# Fitting a helical minibinder to an Agathobaculum transcriptional regulator

A greasy protein surface with a polar rim poses an awkward chemical problem: a partner has to cover the hydrocarbon closely without stranding charges or hydrogen-bonding groups away from water. The site on this helix-turn-helix transcriptional regulator from Agathobaculum was of that kind. Its helices displayed leucine, phenylalanine and alanine side chains, the adjoining strands carried tyrosines, and charged residues lay around the edge. All structures and outcomes described here were computed, and none was measured in an experiment.

Target sequence: MKIKDMISPTVNEGALRDFSQNMQRRRAQLGLTYQDLSNRTGMSKSTLQRYETGAIQNISRNKLEILAKGLNMTVEQLLGCEDYLTASRNEMDVFIEQLSCLGYEVETTAMPESEQIEYLSQGYELEDDGKPDIVWVRNRRDNKCYQMAWDQLHALKDNIYNFADFLMNKAINAAPIIERPENWYPIDTTE

Starting sequence of the 65-residue minibinder: GKLTEQEKEFIKDFFEWFQDILQRMREDYIKHAKDEEDKKKINEHFQRILDAVQSGYEEYIEMNS

Predicted structure:
């Protein structure tokens, strides 16, 4: 997997620079030689040099995690994409809270090891970070339960937000254009 | 694409929640209306919006079924 494919397309060129710069800066801060980092990570000195110069643009998630650990930093810090990943995570957290307001409870469970064996035997991969693969959604009103994958929960979020946008456009087009009422609360534009 | 039956159920619940929000807004505006003419205007505005979102919901389900 190319390093740029792990982060937003809008920052691909900058992200490659950030990775090599972040690696170089952190290694210097820790006072590590390439030999020291090689000892920590099990990677050859030449491979580490090639990552730091940008000569290698492919890294597995597992090797990226090993490299970040050897540098005492998170993968997100090493990639320079912490804000993007944080924003995406917060969006899903907000959606799950909105489902609770609609009367749906969401729980996640790690896939049982027996199911993992069968799942892997079919050629699928588990997520590197060990995040749960199984999502349970329960409707509090009738206790019906729905099982889905994380990707299906994301698809549900997208579909509901697309519907909300569609409805908002219908509502706006139906609303008359009128002058703002005198007693309407102002938008806060201070300081 | 095509919505699953489970997705339609979630969308229906979201739509009903949205209608409830609009009705509560209507009630709040009526509560603060100056006179009966103002109440009439408020009711007409919200009814147009409620009718449009009802038609929008029906259209969205039909388009994605």
């Amino acid at each position: 997997m190319k390093i740029k494919d792990m982060i937003s397309p809008t920052v691909n060129e900058g992200a490659l620079r950030d990775f090599s710069q972040n690696m170089q800066r952190r290694r210097a801060q820790l006072g590590l030689t390439y030999q020291d980092l090689s000892n920590r990570t099990g990677m050859s000195k030449s491979t580490l040099q090639r990552y730091e110069t940008g000569a290698i643009q492919n890294i597995s998630r597992n090797k990226l995690e090993i490299l970040a650990k050897g540098l005492n930093m998170t993968v997100e810090q090493l990639l320079g994409c912490e804000d993007y990943l944080t924003a995406s995570r917060n969006e899903m957290d907000v959606f799950i809270e909105q489902l609770s307001c609609l009367g749906y409870e969401v729980e996640t469970t790690a896939m049982p090891e027996s199911e993992q064996i069968e799942y892997l035997s079919q050629g699928y991969e588990l997520e590197d970070d060990g995040k749960p693969d199984i999502v349970w959604v329960r409707n509090r009103r009738d206790n019906k339960c729905y099982q889905m994958a994380w990707d299906q929960l994301h698809a549900l979020k997208d579909n509901i937000y697309n519907f909300a946008d569609f409805l908002m456009n219908k509502a706006i087009n139906a609303a008359p254009i009128i002058e703002r009422p005198e007693n309407w609360y102002p938008i806060d534009t201070t300081e | 694409g095509k919505l699953t039956e489970q997705e339609k159920e979630f969308i229906k619940d979201f739509f009903e929640w949205f209608q409830d929000i609009l009705q509560r807004m209507r009630e709040d505006y009526i509560k603060h209306a100056k006179d009966e003419e103002d109440k009439k205007k408020i009711n007409e505005h919200f009814q147009r919006i409620l009718d449009a979102v009802q038609s929008g919901y029906e259209e969205y389900i039909e388009m994605n079924s």

In the starting model, binder helix 1 laid Phe10, Ile11, Phe14, Phe15 and Phe18 against the target, while helix 2 followed the stretch from target Phe163 to Pro176. Each mutant was made from, and compared with, the parent sequence, meaning the best design at that point.

## The aromatic side chains of both helices

With F10I, in helix 1, predicted affinity increased. The binder's Phe10 had rested against target Tyr104, Val137 and Leu156. Isoleucine gave up Val137, kept Tyr104 and Leu156, and reached target Leu99 and Ile160. Nearby, binder Glu7 picked up target Leu156, and binder Ile11 replaced Phe14 against target Ile160. A compact, branched side chain probably fitted among these aliphatic residues better than a flat ring. This mutant became the parent sequence.

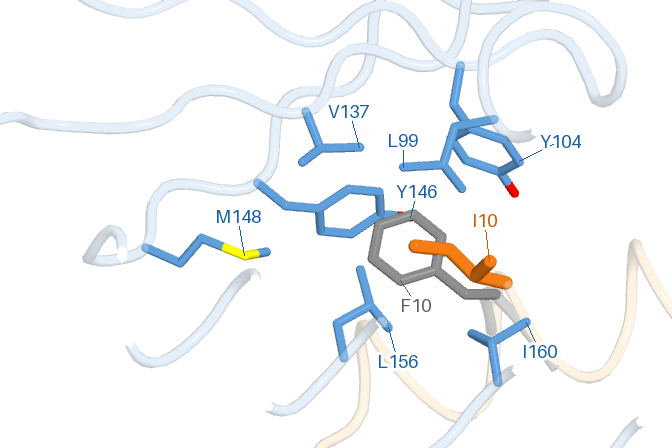
F10I, with the old side chain in gray, the new one in orange, and target residues including Leu99, Tyr104, Leu156 and Ile160 in blue. The close-ups each come from a single predicted structure, whose polar contacts are dashed; the description keeps to bonds found in a majority of the models.

F18L, further along helix 1, scored far below the parent sequence. The binder's Phe18 had spanned target Leu167, Met168 and Ala171, and with leucine there the binder could not be placed reliably. Since leucine is also hydrophobic, the size and shape of the ring were presumably what mattered.

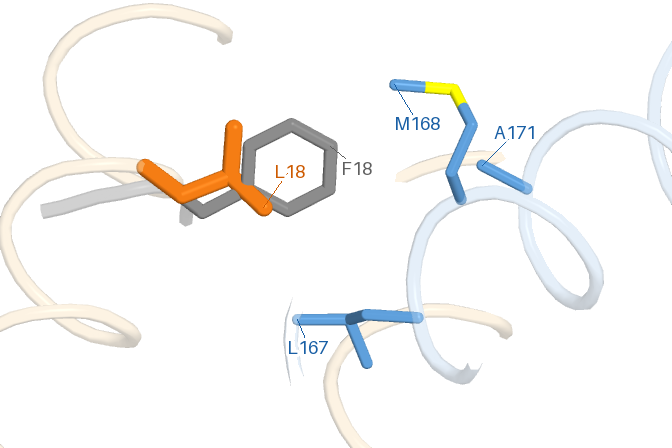
F18L beside target Leu167, Met168 and Ala171.

The helix 2 mutant R48V, A52V, Y60W was predicted to bind worse. Binder Val48 only grazed target Ala174, while Val52 pressed against target Lys170 and Ala174, which alanine had hardly reached. Binder Trp60 kept the tyrosine's partners, target Phe163 and Phe166, and added Asn162. Among other shifts, however, binder Ile10 and Ile11 lost target Ile160. The added bulk may have altered how the binder sat, though no single mutation could be blamed.

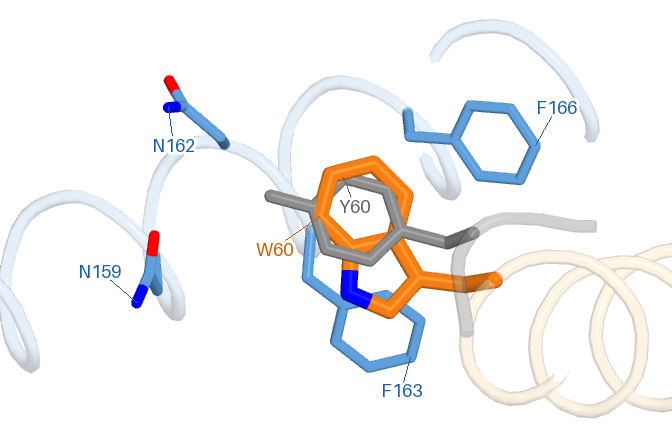
Y60W with target Asn159, Asn162, Phe163 and Phe166.

Y57W made the modelled interaction much weaker. Tyr57, on binder helix 2, had leaned against target Phe163, and the mutant gave no dependable complex to inspect. Several binder side chains converged on that phenylalanine, so there may have been too little room for an indole.

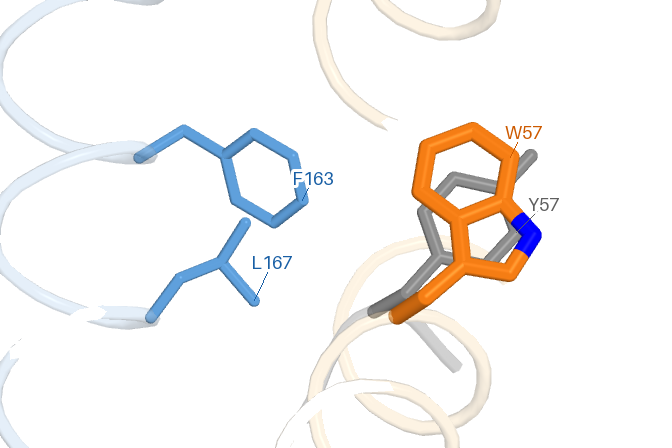
Y57W next to target Phe163 and Leu167.

## The middle of helix 1 and its polar flank

I11M, E27D and H45D together brought a large increase in predicted affinity, and all three were carried forward. In helix 1, Met11 retained the isoleucine's contacts with target Ile160 and Phe163 and extended to Asn159. Binder position 27 had no lasting target contact before or after, and Asp45 in helix 2 lay against target Pro176 as histidine had. Binder Phe14 and Phe15 both gained target Leu167, although some contacts were lost, including the hydrogen bond from binder Glu9 to target Tyr146. A flexible methionine adapting to the target helix was a plausible explanation, but that mutation was never tested alone.

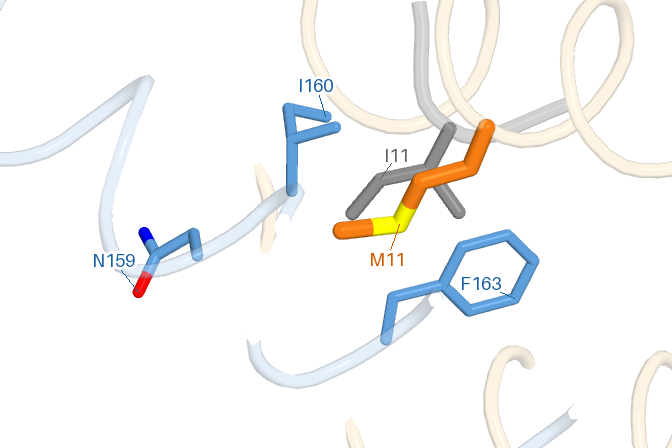
I11M with target Asn159, Ile160 and Phe163.

The predicted effect of F14E was strongly negative. Phe14, in the middle of binder helix 1, had covered target Phe163, Ala164 and Leu167, and no credible binding arrangement emerged with glutamate. The likely cost was twofold: a large hydrophobic surface was removed, and a carboxylate would have had to shed water against residues that could not pair with it.

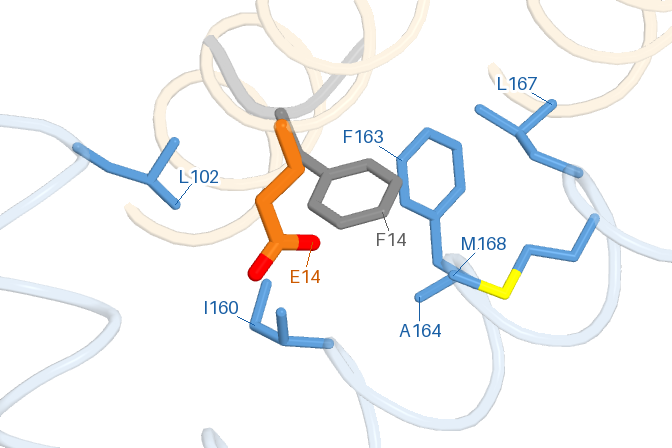
F14E laid onto the parent sequence's pose, with target residues including Phe163, Ala164 and Leu167.

E9S, on the flank of helix 1, left predicted affinity essentially unchanged, and the parent sequence was kept. Binder Glu9 had touched target Tyr104 and hydrogen-bonded to Asn139, but it also sat near the like charge of target Asp142. Serine instead made hydrogen bonds to Tyr104, including one through backbone. The new bonds and the relief of repulsion may have roughly paid for what was lost.

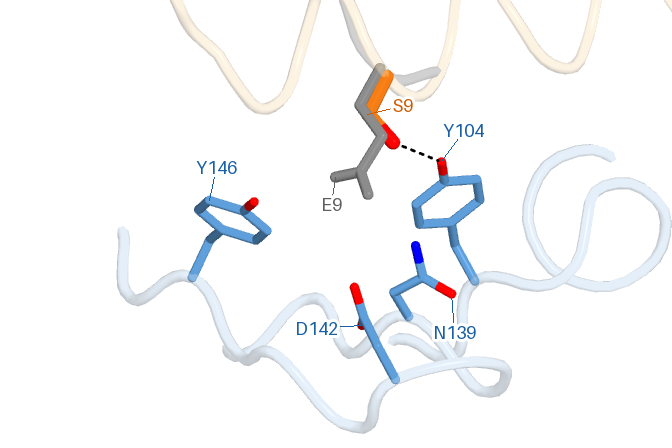
E9S among target Tyr104, Asn139, Asp142 and Tyr146.

A mutant combining D13L, D45E and Y57Q was predicted to bind far worse. In the parent sequence, binder Asp13 had packed against and hydrogen-bonded to target Tyr104, while binder Asp45 and Tyr57 met target Pro176 and Phe163, respectively. The mutant's position on the target was too uncertain to interpret. Losing either the aspartate's hydrogen bond or the tyrosine's ring could have been costly, but the effects could not be separated.

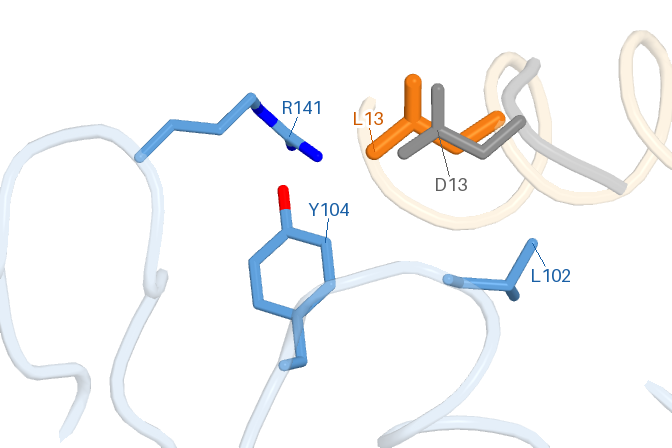
D13L with target Leu102, Tyr104 and Arg141.

For D13I, F15V and V53M, predicted affinity decreased sharply. Binder Ile13 lay against target Tyr104 and Arg141, but its side chain could not hydrogen-bond to either. Binder Val15 touched target Phe163 where the phenylalanine had touched Leu167, and Met53 in helix 2 added target Leu167 to the existing contact with Ala171. Binder Phe18, meanwhile, lost that alanine. Removing an acid beside a tyrosine hydroxyl and an arginine was one reasonable suspect, and crowding by the longer methionine was another.

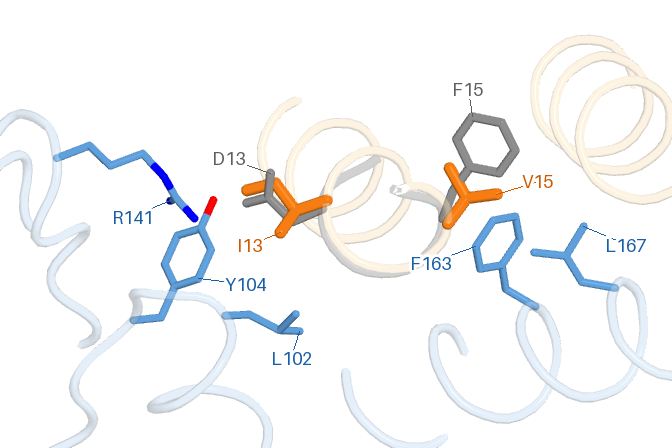
D13I and F15V with target Leu102, Tyr104, Arg141, Phe163 and Leu167.

## Helix 2 and the margins of the interface

F15L, E16Q and D45H scored about level with the parent sequence and were not retained. Binder Leu15 only brushed target Leu167, on which the phenylalanine had rested, and position 16 had no persistent target partner in either form. Binder His45 sat against target Pro176, as it had at the start. Barring compensation among the mutations, this suggested that H45D had contributed little to the earlier gain.

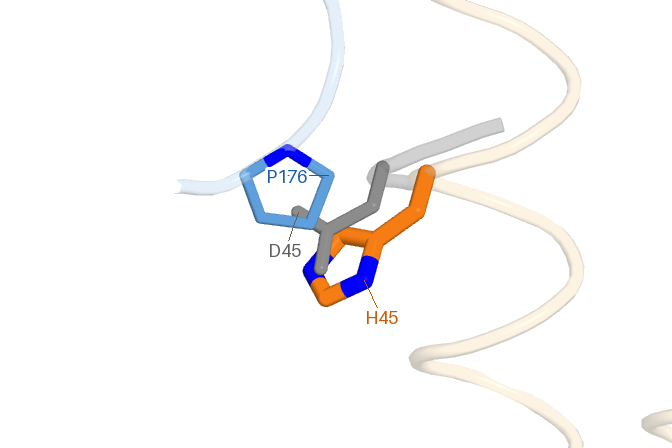
D45H beside target Pro176.

The modelled interaction became far weaker with G56E. Gly56, in binder helix 2, had made only glancing contact with target Phe166, Leu167 and Lys170, and the mutant had no well-defined bound position. Although the lysine might have offered a salt bridge, glycine probably marked a close approach between helices, with little space for a long, charged side chain.

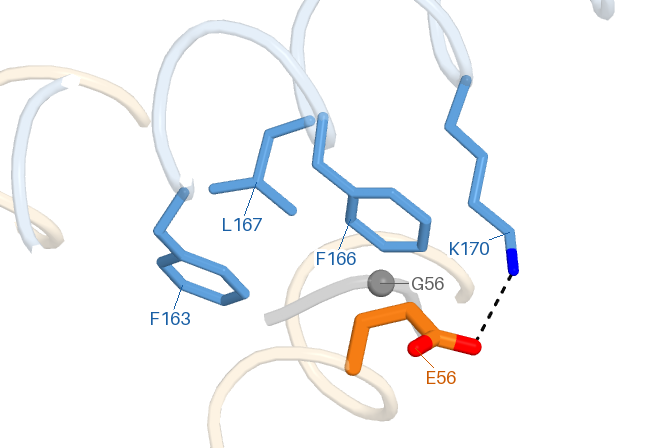
G56E facing target Phe163, Phe166, Leu167 and Lys170.

H32N, at the far end of helix 1, had a neutral predicted effect and was set aside. Binder His32 had touched target Tyr185, whereas asparagine found no consistent partner, and binder Met25 also lost target Ile187. These outlying contacts apparently counted for little.

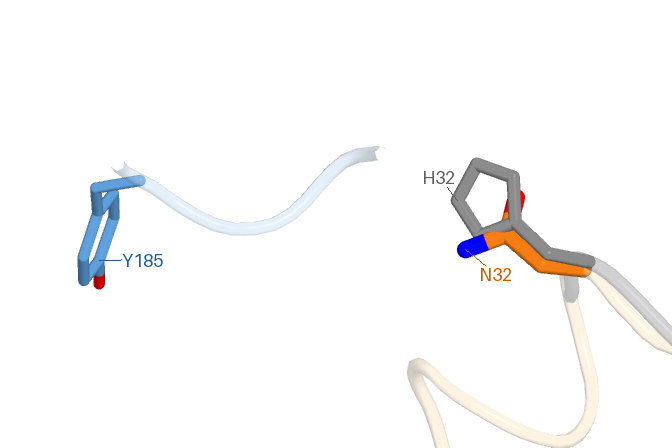
H32N near target Tyr185.

The combination of E9Q, E59A and Y60F scored far below the parent sequence. Binder Gln9 lost the hydrogen bond to target Asn139 and scarcely reached Tyr104. In helix 2, Ala59 abolished the salt bridge to target Lys170, while Phe60 still met target Phe163 and Phe166. Because serine had been tolerated at position 9, the missing salt bridge was an attractive explanation, but the glutamine or the lost tyrosine hydroxyl could also have contributed.

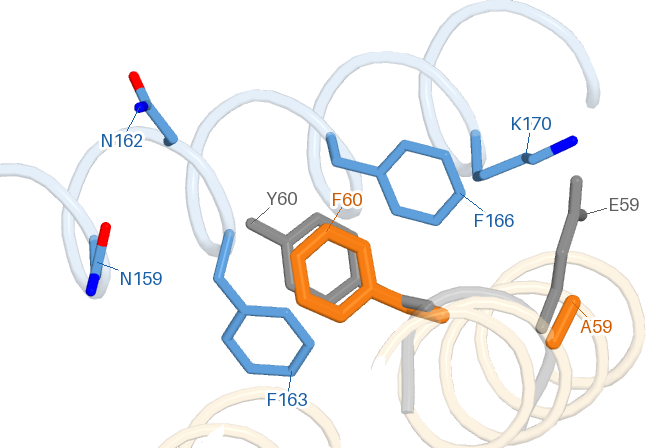
Y60F and E59A with target residues including Phe163, Phe166 and Lys170.

## The N-terminal half of helix 1

Predicted affinity decreased greatly with I10T, I49L and E59Q. Binder Ile10 had nestled among target Leu99, Tyr104, Leu156 and Ile160. On helix 2, Ile49 had covered target Ala171, Ala174 and Ala175, and Glu59 had paired with target Lys170. No trustworthy complex was obtained, so any explanation rested on chemistry alone. Threonine brought a hydroxyl to a largely nonpolar pocket, leucine changed the branching over the alanines, and glutamine removed a charge, any of which might have hurt.

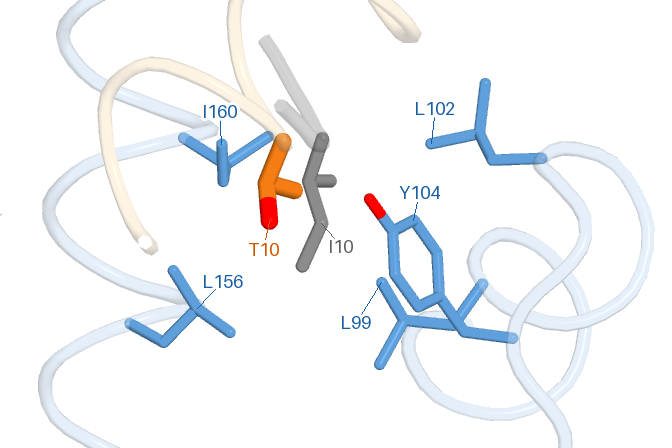
I10T among target Leu99, Leu102, Tyr104, Leu156 and Ile160.

M11Y weakened the modelled interaction. The tyrosine kept target Ile160 and Phe163 but lost methionine's contact with Asn159. One turn away, binder Glu7 lost both its hydrogen bond to target Asn159 and its packing against Leu156. Binder Phe14 and Phe15 gained contacts, yet the rigid ring seemed to suit this part of the target helix less well than a flexible chain.

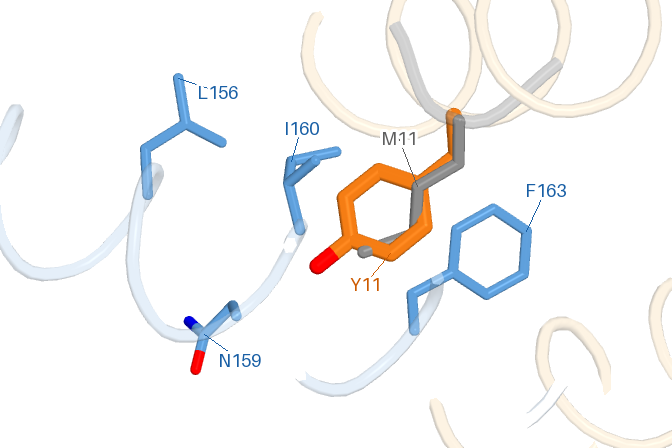
M11Y with target Leu156, Asn159, Ile160 and Phe163.

The mutant carrying F15K, I21V and M63K was predicted to bind about as well as the parent sequence, which stayed in place. Binder Lys15 still lay against target Leu167, presumably using its methylene groups while the amine remained in water. Binder positions 21 and 63 did not engage the target steadily before or after. Together with the earlier leucine, this indicated that position 15 did not need an aromatic ring.

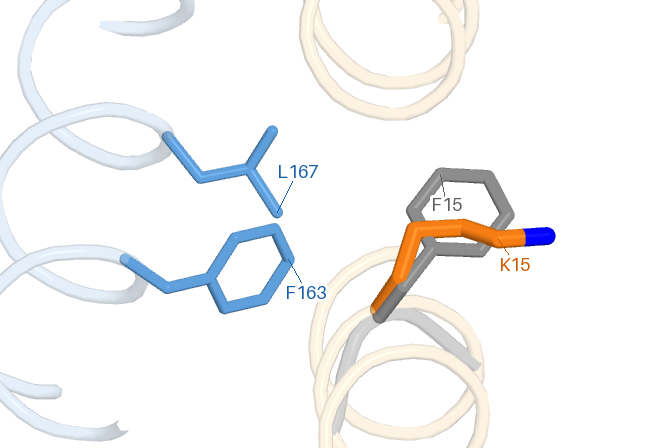
F15K beside target Phe163 and Leu167.

Q6L, near the start of helix 1, had a positive predicted effect and was taken into the parent sequence. Binder Gln6 had lain across Val137 and Tyr146 on the target's strands; leucine kept both and added Tyr104. Binder Glu9 gave up its packing on that tyrosine and recovered its hydrogen bond to target Tyr146. A valine and neighbouring aromatic rings probably made a better setting for hydrocarbon than for an amide.

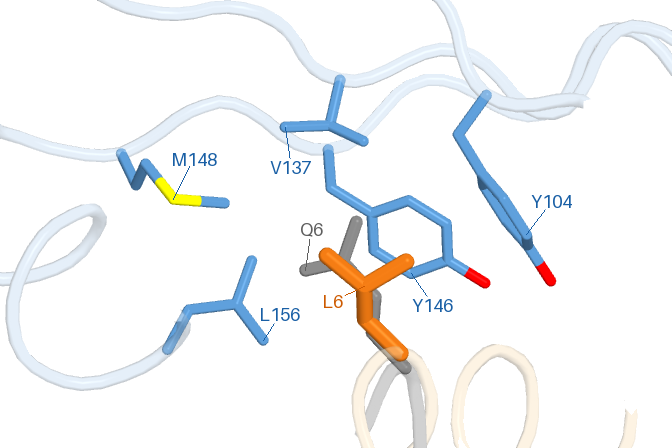
Q6L with target Tyr104, Val137, Tyr146, Met148 and Leu156.

L6T, F15L and R48E together scored below this new parent sequence. Binder Thr6 held only target Tyr146, having lost Tyr104 and Val137, and binder Leu15 again made slight contact with target Leu167. In helix 2, Glu48 could not reproduce the arginine's hydrogen bond to the backbone of target Ala174. F15L had already appeared in a neutral mutant, which made positions 6 and 48 the likelier causes.

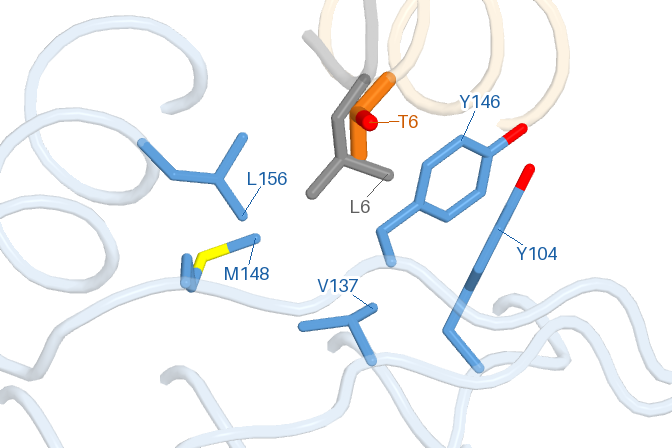
L6T with target Tyr104, Val137, Tyr146, Met148 and Leu156.

## The interface as a whole

The best design was the one obtained with Q6L, which also carried F10I, I11M, E27D and H45D. It was predicted to bind far better than the starting design, and its interface was modelled with confidence.

Final sequence: GKLTELEKEIMKDFFEWFQDILQRMRDDYIKHAKDEEDKKKINEDFQRILDAVQSGYEEYIEMNS

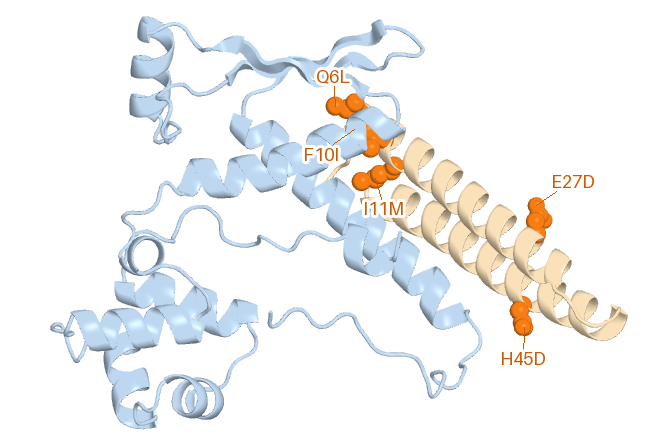
The final complex, with the target in pale blue, the binder in pale orange, and side chains that differ from the start as orange spheres.

The predictions favored a hydrophobic stripe on binder helix 1 that began aliphatic and ended aromatic. Leu6 suited the target's strands, Ile10 the pocket between target Leu99 and Ile160, and Met11 the surface beside target Phe163, where it outscored tyrosine. Binder Phe14 and Phe18 covered the target helix from Phe163 to Ala171. On binder helix 2, the predictions favored keeping Gly56 and Tyr57, with Ile49, Val53 and Tyr60 supplying further packing that was never tested singly.

Around the rim, they favored keeping binder Asp13 near target Tyr104 and Arg141, binder Glu59 opposite target Lys170, and possibly binder Arg48 by the backbone of target Ala174, although that evidence came only from combined mutations. Binder positions 9, 15, 32 and 45 each tolerated some change. The clearest things to avoid were an acid at position 14 or 56, a bulkier side chain such as tyrosine at 11 or tryptophan at 57, and trading the ring at 18 for leucine.